Client: Which surface of the target, a DUF1801 domain-containing protein from a Euryarchaeota archaeon, does this nanobody cover?

Target: MKNDKFVFLWSQIVELVKLECEGLNIIREQPGDLRIETLEGRPFVTIRIQRRHVGVYLLPLYYHQHLITKYIDELRKGKTTLYFTQNTNVDEVEIRNLIQNCRTMIGRY

Starting nanobody: QVQLQESGGGLVQAGGSLRLSCAASGSIDRIGTAGWYRQAPGKQREFVAISTPGWTDYAGSVKGRFTISRDNAKNTVYLQMNSLEPEDTAVYYCNVLVRGKIYWGQGTQVTVSA

Predicted complex (target, then binder):
């Protein structure tokens, strides 16, 4: 691989997200591609390595944008996708809190 | 809290082999992604190898010569280094993810003599 920080960066984000996803349904997990659904089968979070970033897609955010902090908004490209690059400061607390808050929206999106 | 201890470095002649170990201790349920990096004098630290549960990769300069592996029961990551060259001389560092946090070892010196 030519750019090892995307695999390590992806892995770091995956580990943080999974800490808050106990009991949810991991429907795909392979290097560079994590997909988690609710138990009812609704998409919850997808984390993928793209060519120049790691993308985090959170479907609850489409419907509940009040959950977005200033830190998260600076990562956001479009409505529900967060872009992480080699220059991104990965804030553990912000990411875990976002996932926790999105989890409280299950059944409401 | 997690501590990493690298070991297995030393002096070896060109063409020789070494096996580095990176043992994790402390509050660990499991090791996630792990990697090996190296820093030669006067150079920036560079990537050597990375292991995730389903995938490994290597820097082009070490492919076919180095193998990363792990023993999850011992919370230990290994780097088997074969066909060593003087250009492999460096301090070797491991890193691991544990519960989303990055931990680094202190490094172990590898010296390959001509």
């Amino acid at each position: 691989m030519k750019n090892d920080k995307f695999v390590f960066l992806w892995s770091q984000i995956v580990e943080l997200v999974k800490l808050e996803c106990e009991g949810l349904n991991i429907i795909r997990e392979q290097p560079g591609d994590l997909r988690i659904e609710t138990l009812e089968g609704r998409p919850f979070v997808t984390i993928r390595i793209q060519r120049r970033h790691v993308g985090v897609y959170l479907l609850p955010l489409y419907y509940h944008q009040h959950l977005i902090t200033k830190y998260i908004d600076e990562l956001r490209k479009g409505k529900t996708t967060l872009y992480f690059t080699q220059n991104t400061n990965v804030d553990e607390v912000e990411i875990r809190n976002l996932i926790q808050n999105c989890r409280t929206m299950i059944g409401r999106y | 809290q997690v501590q990493l201890q690298e070991s297995g470095g030393g002096l070896v002649q060109a063409g020789g082999s070494l096996r580095l170990s990176c043992a994790a201790s402390g509050s660990i349920d499991r090791i996630g992604t792990a990697g090996w990096y190296r820093q030669a004098p006067g150079k920036q630290r560079e990537f050597v190898a990375i292991s995730t549960p389903g995938w490994t990769d290597y820097a082009g300069s070490v492919k076919g010569r180095f193998t990363i592996s792990r023993d999850n029961a011992k919370n230990t990551v290994y780097l088997q280094m074969n066909s060593l060259e003087p250009e492999d001389t460096a301090v070797y560092y491991c890193n691991v993810l544990v519960r989303g946090k990055i931990y680094w070892g202190q490094g172990t010196q590898v010296t390959v003599s001509a």

Consultant: Mostly one helical face, carrying target Asp4, Val7, Phe8, Ser11, Gln12, Glu15 and Leu19, with Met1, Pro31 and Glu92 also in reach. All three of the binder's CDR loops converge on Phe8. Numbering is sequential along each chain and follows no antibody scheme. The structures and binding effects are all computed, with no experimental test. Each mutant is compared with the baseline, the best design so far.

Client: In CDR3, binder Asn95 touches target Phe8, while Leu97 spans Phe8, Ser11, Gln12 and Glu15. Is N95H with L97N harmful or helpful?

Consultant: Harmful, by prediction. The mutant has no reliable placement, so its contacts are unknown. Polar asparagine may cover the helix less well than leucine, but neither replacement can be blamed alone.

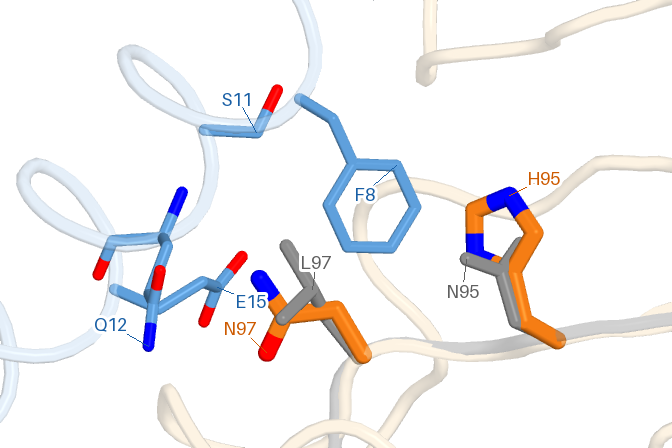
N95H and L97N overlaid on the baseline pose, with old side chains in gray, new ones in orange, and target Phe8, Ser11, Gln12 and Glu15 in blue. Only one of the repeated predictions is pictured each time, with dashes for its possible hydrogen bonds; the text goes by what most predictions agree on, which may be fewer bonds.

Client: In CDR2, Thr52 grazes target Val7 and Ser11, and Trp55 rests on Met1, Val7 and Pro31. What's the verdict on T52H with W55F?

Consultant: Favourable: predicted binding improves, and this becomes the baseline. His52 meets target Trp10 and Ser11 and hydrogen-bonds to Ser11 and Glu29, while Phe55 lies against Trp10 and Pro31. Reaching Trp10 may help, though the credit belongs to the pair.

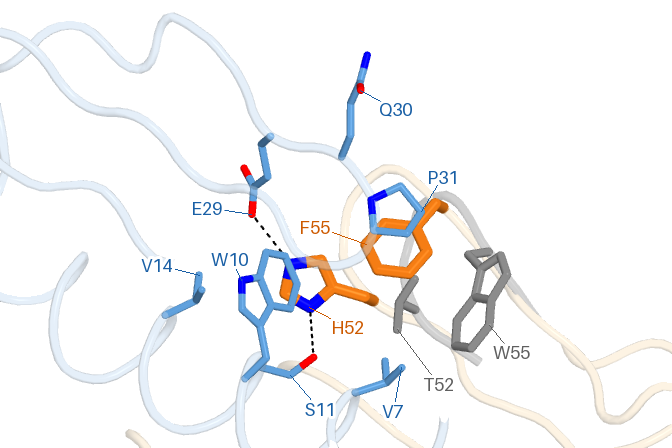
T52H and W55F with target Val7, Trp10, Ser11, Glu29 and Pro31.

Client: Ile31 in CDR1 has no lasting contact with the target. Tell me whether I31L affects binding.

Consultant: It seems to: modelled binding weakens. No dependable pose emerges, and the contacts don't explain the loss.

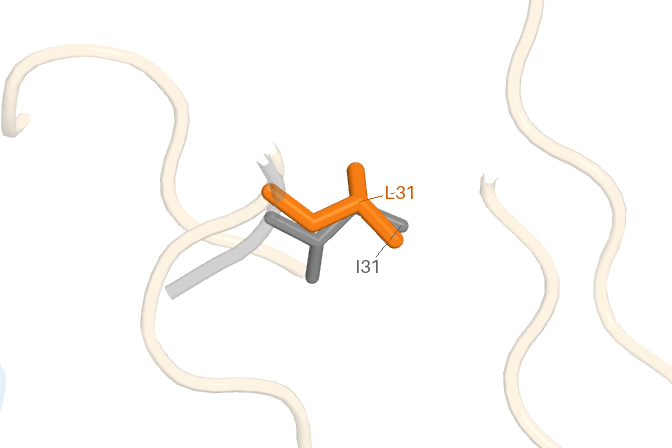
I31L, with no target residue near enough to draw.

Client: Its neighbour Gly32 only brushes target Glu15. Does G32N do anything at all?

Consultant: Yes, it greatly weakens predicted binding. The binder's placement becomes uncertain. Perhaps the loop needs glycine's small size or backbone freedom.

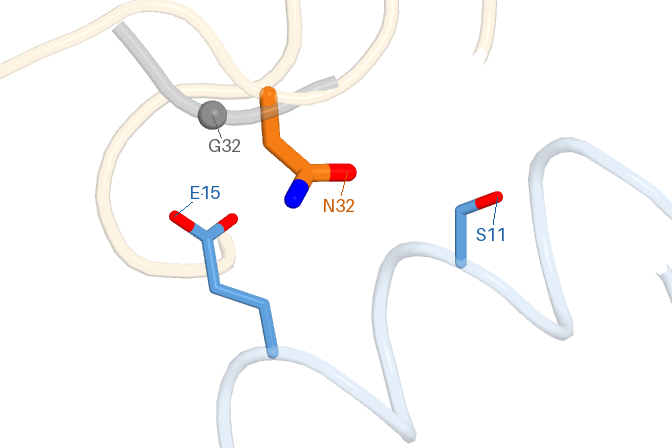
G32N with target Ser11 and Glu15.

Client: Binder Phe55 lies against target Trp10 and Pro31. Rate F55S as positive, negative or null for affinity.

Consultant: Strongly negative, the predictions suggest. There is no trustworthy pose to inspect, but small, polar serine probably cannot cover that nonpolar patch as a ring does.

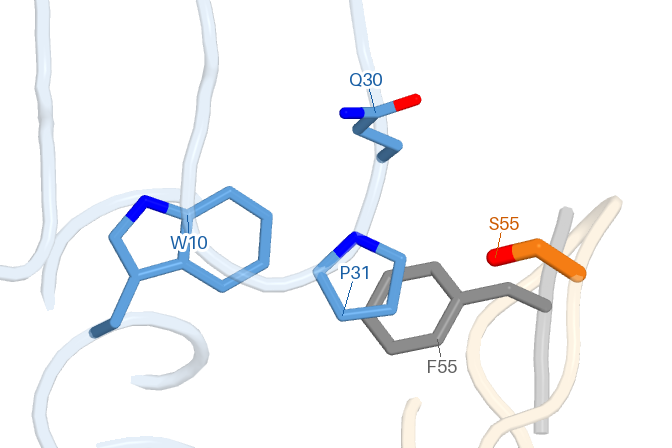
F55S with target Trp10, Gln30 and Pro31.

Client: Binder His52 touches target Trp10 and hydrogen-bonds to Ser11 and Glu29. Would you keep the H52L mutant or drop it?

Consultant: Keep it as the new baseline; computed binding improves greatly. Leu52 nestles against target Val7 and Trp10, although the hydrogen bonds go and framework Phe47 leaves target Asp4. This patch seems to reward nonpolar packing over hydrogen bonds, which must compete with water.

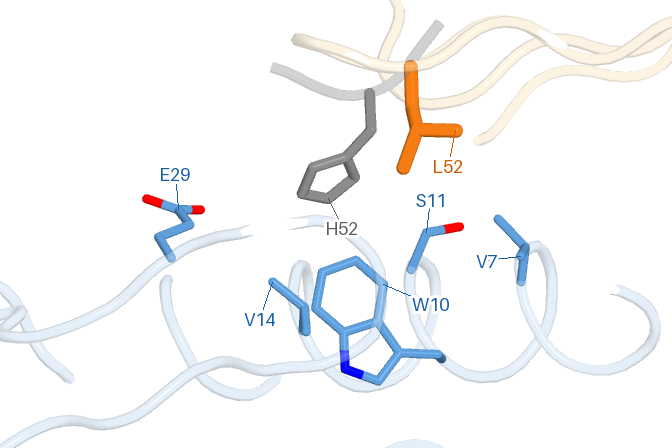
H52L with target Val7, Trp10, Ser11 and Glu29.

Client: Leu52 now sits on target Val7 and Trp10, and Lys101 in CDR3 touches Glu92. Does L52I with K101I harm or help the complex?

Consultant: Neither; the prediction is roughly neutral, so the baseline stays. Ile52 keeps both partners and adds target Pro31, Ile101 still meets Glu92, and binder Leu97 loses Ser11. Isoleucine plausibly does leucine's job, though the two replacements could offset each other.

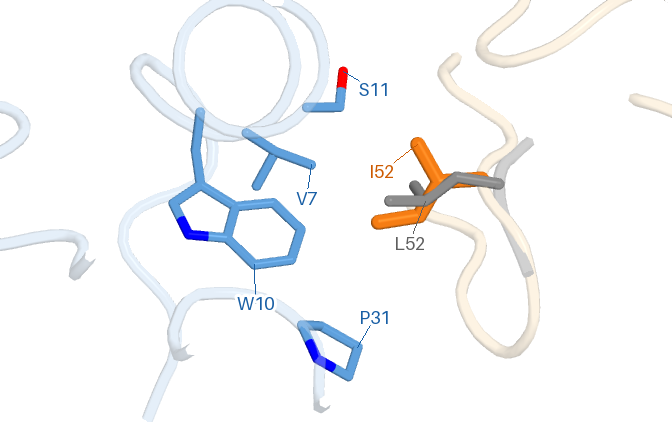
L52I with target Val7, Trp10, Ser11 and Pro31.

Client: In this baseline, binder Phe55 contacts target Val7 and Pro31. What's the verdict on F55G?

Consultant: Unfavourable, with weaker binding expected. Gly55 makes no stable contact. Binder Leu52 picks up Pro31, but that apparently cannot make up for the missing ring.

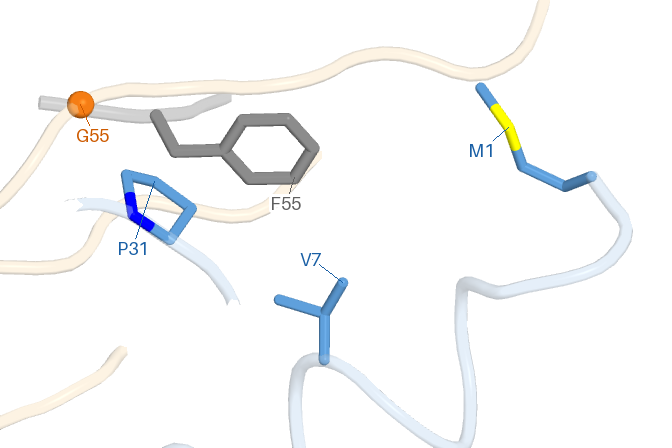
F55G with target Met1, Val7 and Pro31.

Client: Back at binder Gly32, just within reach of target Glu15, tell me whether G32Y affects binding.

Consultant: It seems to: predicted binding falls sharply. Tyr32 touches target Ser11 and Glu15 and hydrogen-bonds to Glu29. Glu15 gains a salt bridge with binder Arg30 and a backbone hydrogen bond with Arg99, but loses one with Thr33. The added contacts don't explain the decline; like asparagine, tyrosine may disturb a loop shape that depends on glycine.

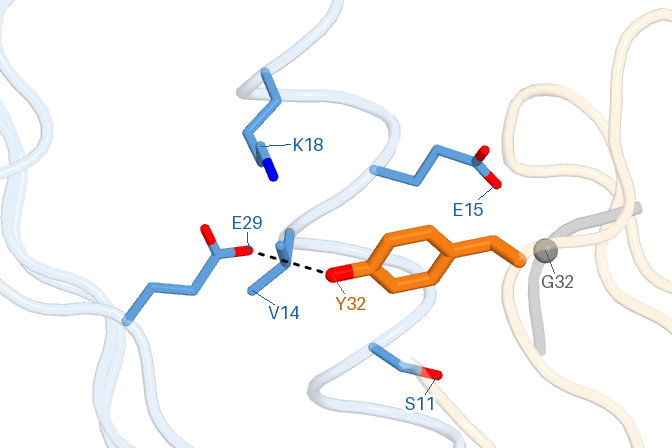
G32Y with target Ser11, Glu15 and Glu29.

Client: Binder Leu97 lies across target Phe8, Ser11, Gln12 and Glu15. Does L97T do anything to binding?

Consultant: Yes, it weakens it considerably in the model. Thr97 hydrogen-bonds to Glu15 but retains packing only with Phe8. A shorter, polar side chain probably covers too little of the helix, which also fits the earlier mutant containing L97N.

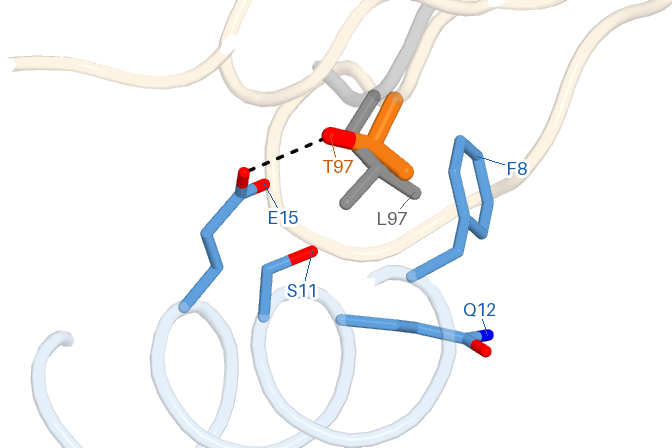
L97T with target Phe8, Ser11, Gln12 and Glu15.

Client: Asp57 in CDR2 sits near target Asp4, another negative charge. Is D57M positive, negative or null for affinity?

Consultant: Positive, by prediction, and it joins the baseline. Met57 leans on target Asp4 and Val7. It likely both relieves charge repulsion and extends the nonpolar contact around Val7.

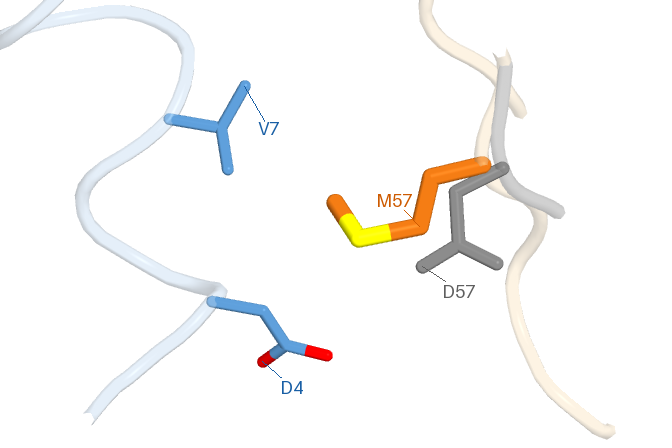
D57M with target Asp4 and Val7.

Client: Gly100 in CDR3 makes backbone hydrogen bonds to target Gln12 and Glu15. Would you keep G100L or drop it?

Consultant: Drop it; modelled binding suffers badly. Leu100 reaches target Glu15, Leu16, Leu19 and Glu92, but those hydrogen bonds vanish. Elsewhere, binder Phe47 gains Asp4 and Met57 gains Met1, while Phe55 loses Met1 and Val7 and Arg99 loses Leu19. Making room for the side chain may shift the whole binder.

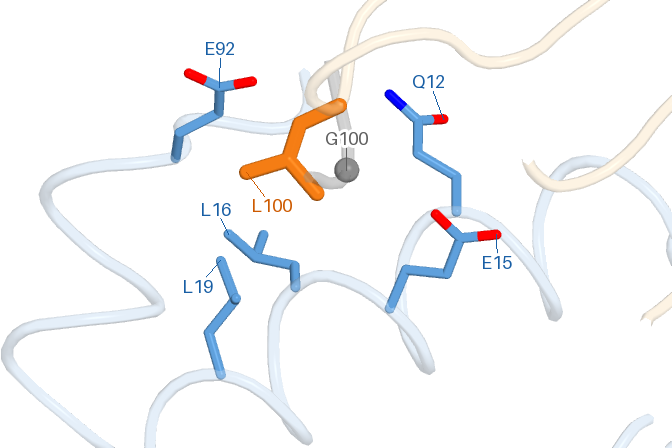
G100L with target Gln12, Glu15, Leu16, Leu19 and Glu92.

Client: Is G100V, at that same glycine bonded to target Gln12 and Glu15, harmful or helpful?

Consultant: Very harmful, as computed. Val100 keeps the Gln12 bond and touches Glu15 and Leu16, but Glu15 loses its backbone bonds with both this position and binder Thr33. Binder Leu52 trades Trp10 for Pro31, and Phe55 loses Val7. Even this smaller side chain seems to unseat the interface.

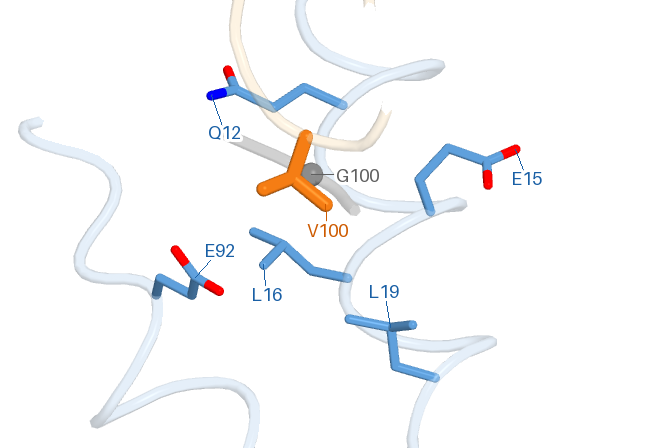
G100V with target Gln12, Glu15 and Leu16.

Client: Binder Leu52 currently rests on target Trp10, and Phe55 on Met1, Val7 and Pro31. What's the verdict on L52W with F55V?

Consultant: Unfavourable, with far weaker predicted binding. Both new residues contact only Pro31, and binder Met57 loses Asp4. Tryptophan may be too bulky or valine too short; the pair doesn't tell us which.

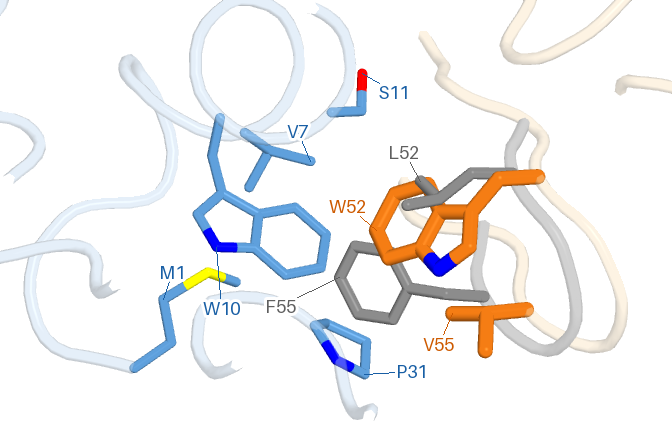
L52W and F55V with target Met1, Val7, Trp10 and Pro31.

Client: Tell me whether G100E, replacing the binder glycine whose backbone holds target Gln12 and Glu15, affects binding.

Consultant: It seems to: expected binding drops steeply. Glu100 keeps the Gln12 bond and touches target Leu16 and the like-charged Glu92. Binder Lys101 gains a salt bridge to Glu92 and Met57 reaches Met1, but Ile50 loses Phe8 and Leu52 trades Trp10 for Pro31. Glu15 again loses its backbone bonds with this position and Thr33. Repulsion may contribute, but leucine, valine and glutamate all break the bond from position 100 to Glu15, suggesting that the side chain itself is the trouble.

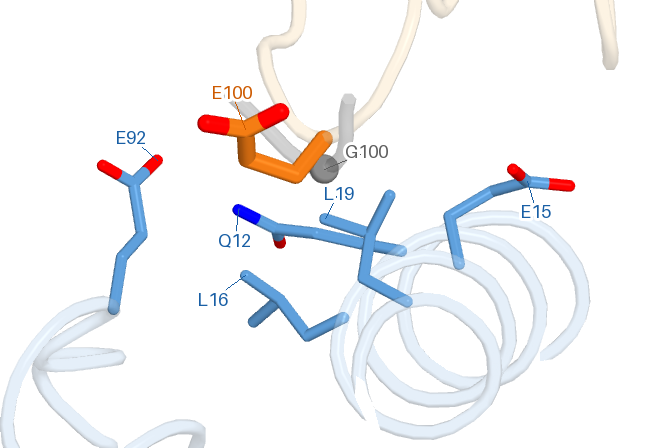
G100E with target Gln12, Glu15, Leu16 and Glu92.

Client: Binder Lys101 now only skims target Glu92. Does K101R do anything at all?

Consultant: Not really; it's predicted to be neutral, so lysine stays. Arg101 settles against Glu92, but it carries the same charge, and this peripheral contact probably matters little.

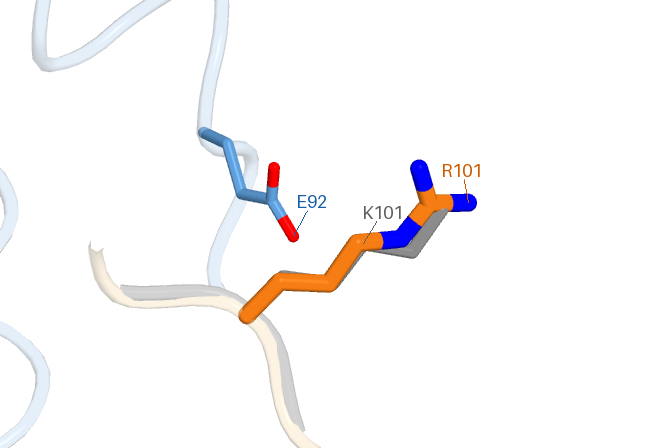
K101R with target Glu92.

Client: Ile50 in CDR2 contacts target Val7 and Phe8, and Ile102 in CDR3 contacts Phe8 and Gln12. How do you rate I50F with I102L for affinity?

Consultant: Negative, most likely, going by the model. Phe50 retains Val7 and Phe8, while Leu102 keeps Phe8 but loses Gln12. That loss or crowding by the larger ring could be responsible, as neither replacement appears alone.

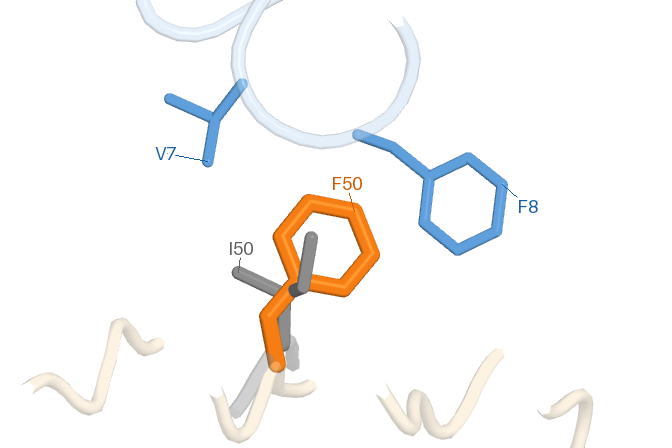
I50F with target Val7 and Phe8.

Client: Which design comes out best overall?

Consultant: The one carrying T52L, W55F and D57M, all in CDR2. It is predicted to bind far better than the start, with a confidently modelled interface.

Final nanobody: QVQLQESGGGLVQAGGSLRLSCAASGSIDRIGTAGWYRQAPGKQREFVAISLPGFTMYAGSVKGRFTISRDNAKNTVYLQMNSLEPEDTAVYYCNVLVRGKIYWGQGTQVTVSA

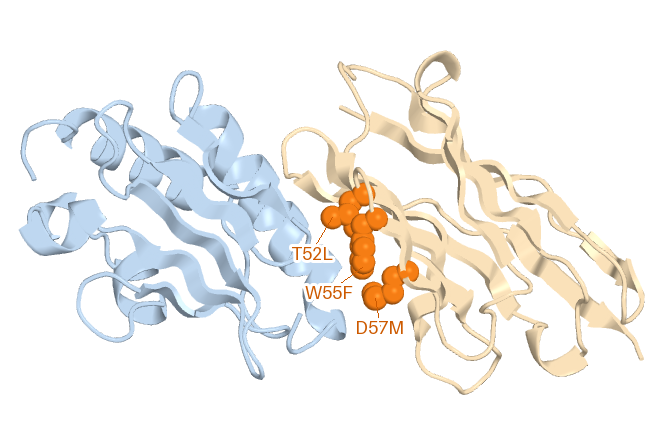
The whole final complex, with the target pale blue, the binder pale orange, and the T52L, W55F and D57M side chains as orange spheres.

Client: So what does this target want from a binder?

Consultant: The predictions favour close, largely nonpolar coverage of its helix. Target Phe8 is surrounded by binder Thr33, Ile50, Asn95, Leu97 and Ile102, with Leu97 stretching to Ser11, Gln12 and Glu15. Beside that core, the patch around target Val7, Trp10 and Pro31 suits a medium aliphatic side chain at binder position 52, an aromatic ring at 55, and uncharged methionine at 57, near Asp4. The polar anchors are hydrogen bonds from binder Thr33 to Ser11 and Glu15, and from the Gly100 backbone to Gln12 and Glu15. Binder position 101 appears tolerant.

The predictions also favour keeping binder Ile31 and the glycines at 32 and 100, and avoiding small residues at 55, short polar ones at 97 and a negative charge at 57. Added contacts are a poor guide when they come at the expense of the existing fit.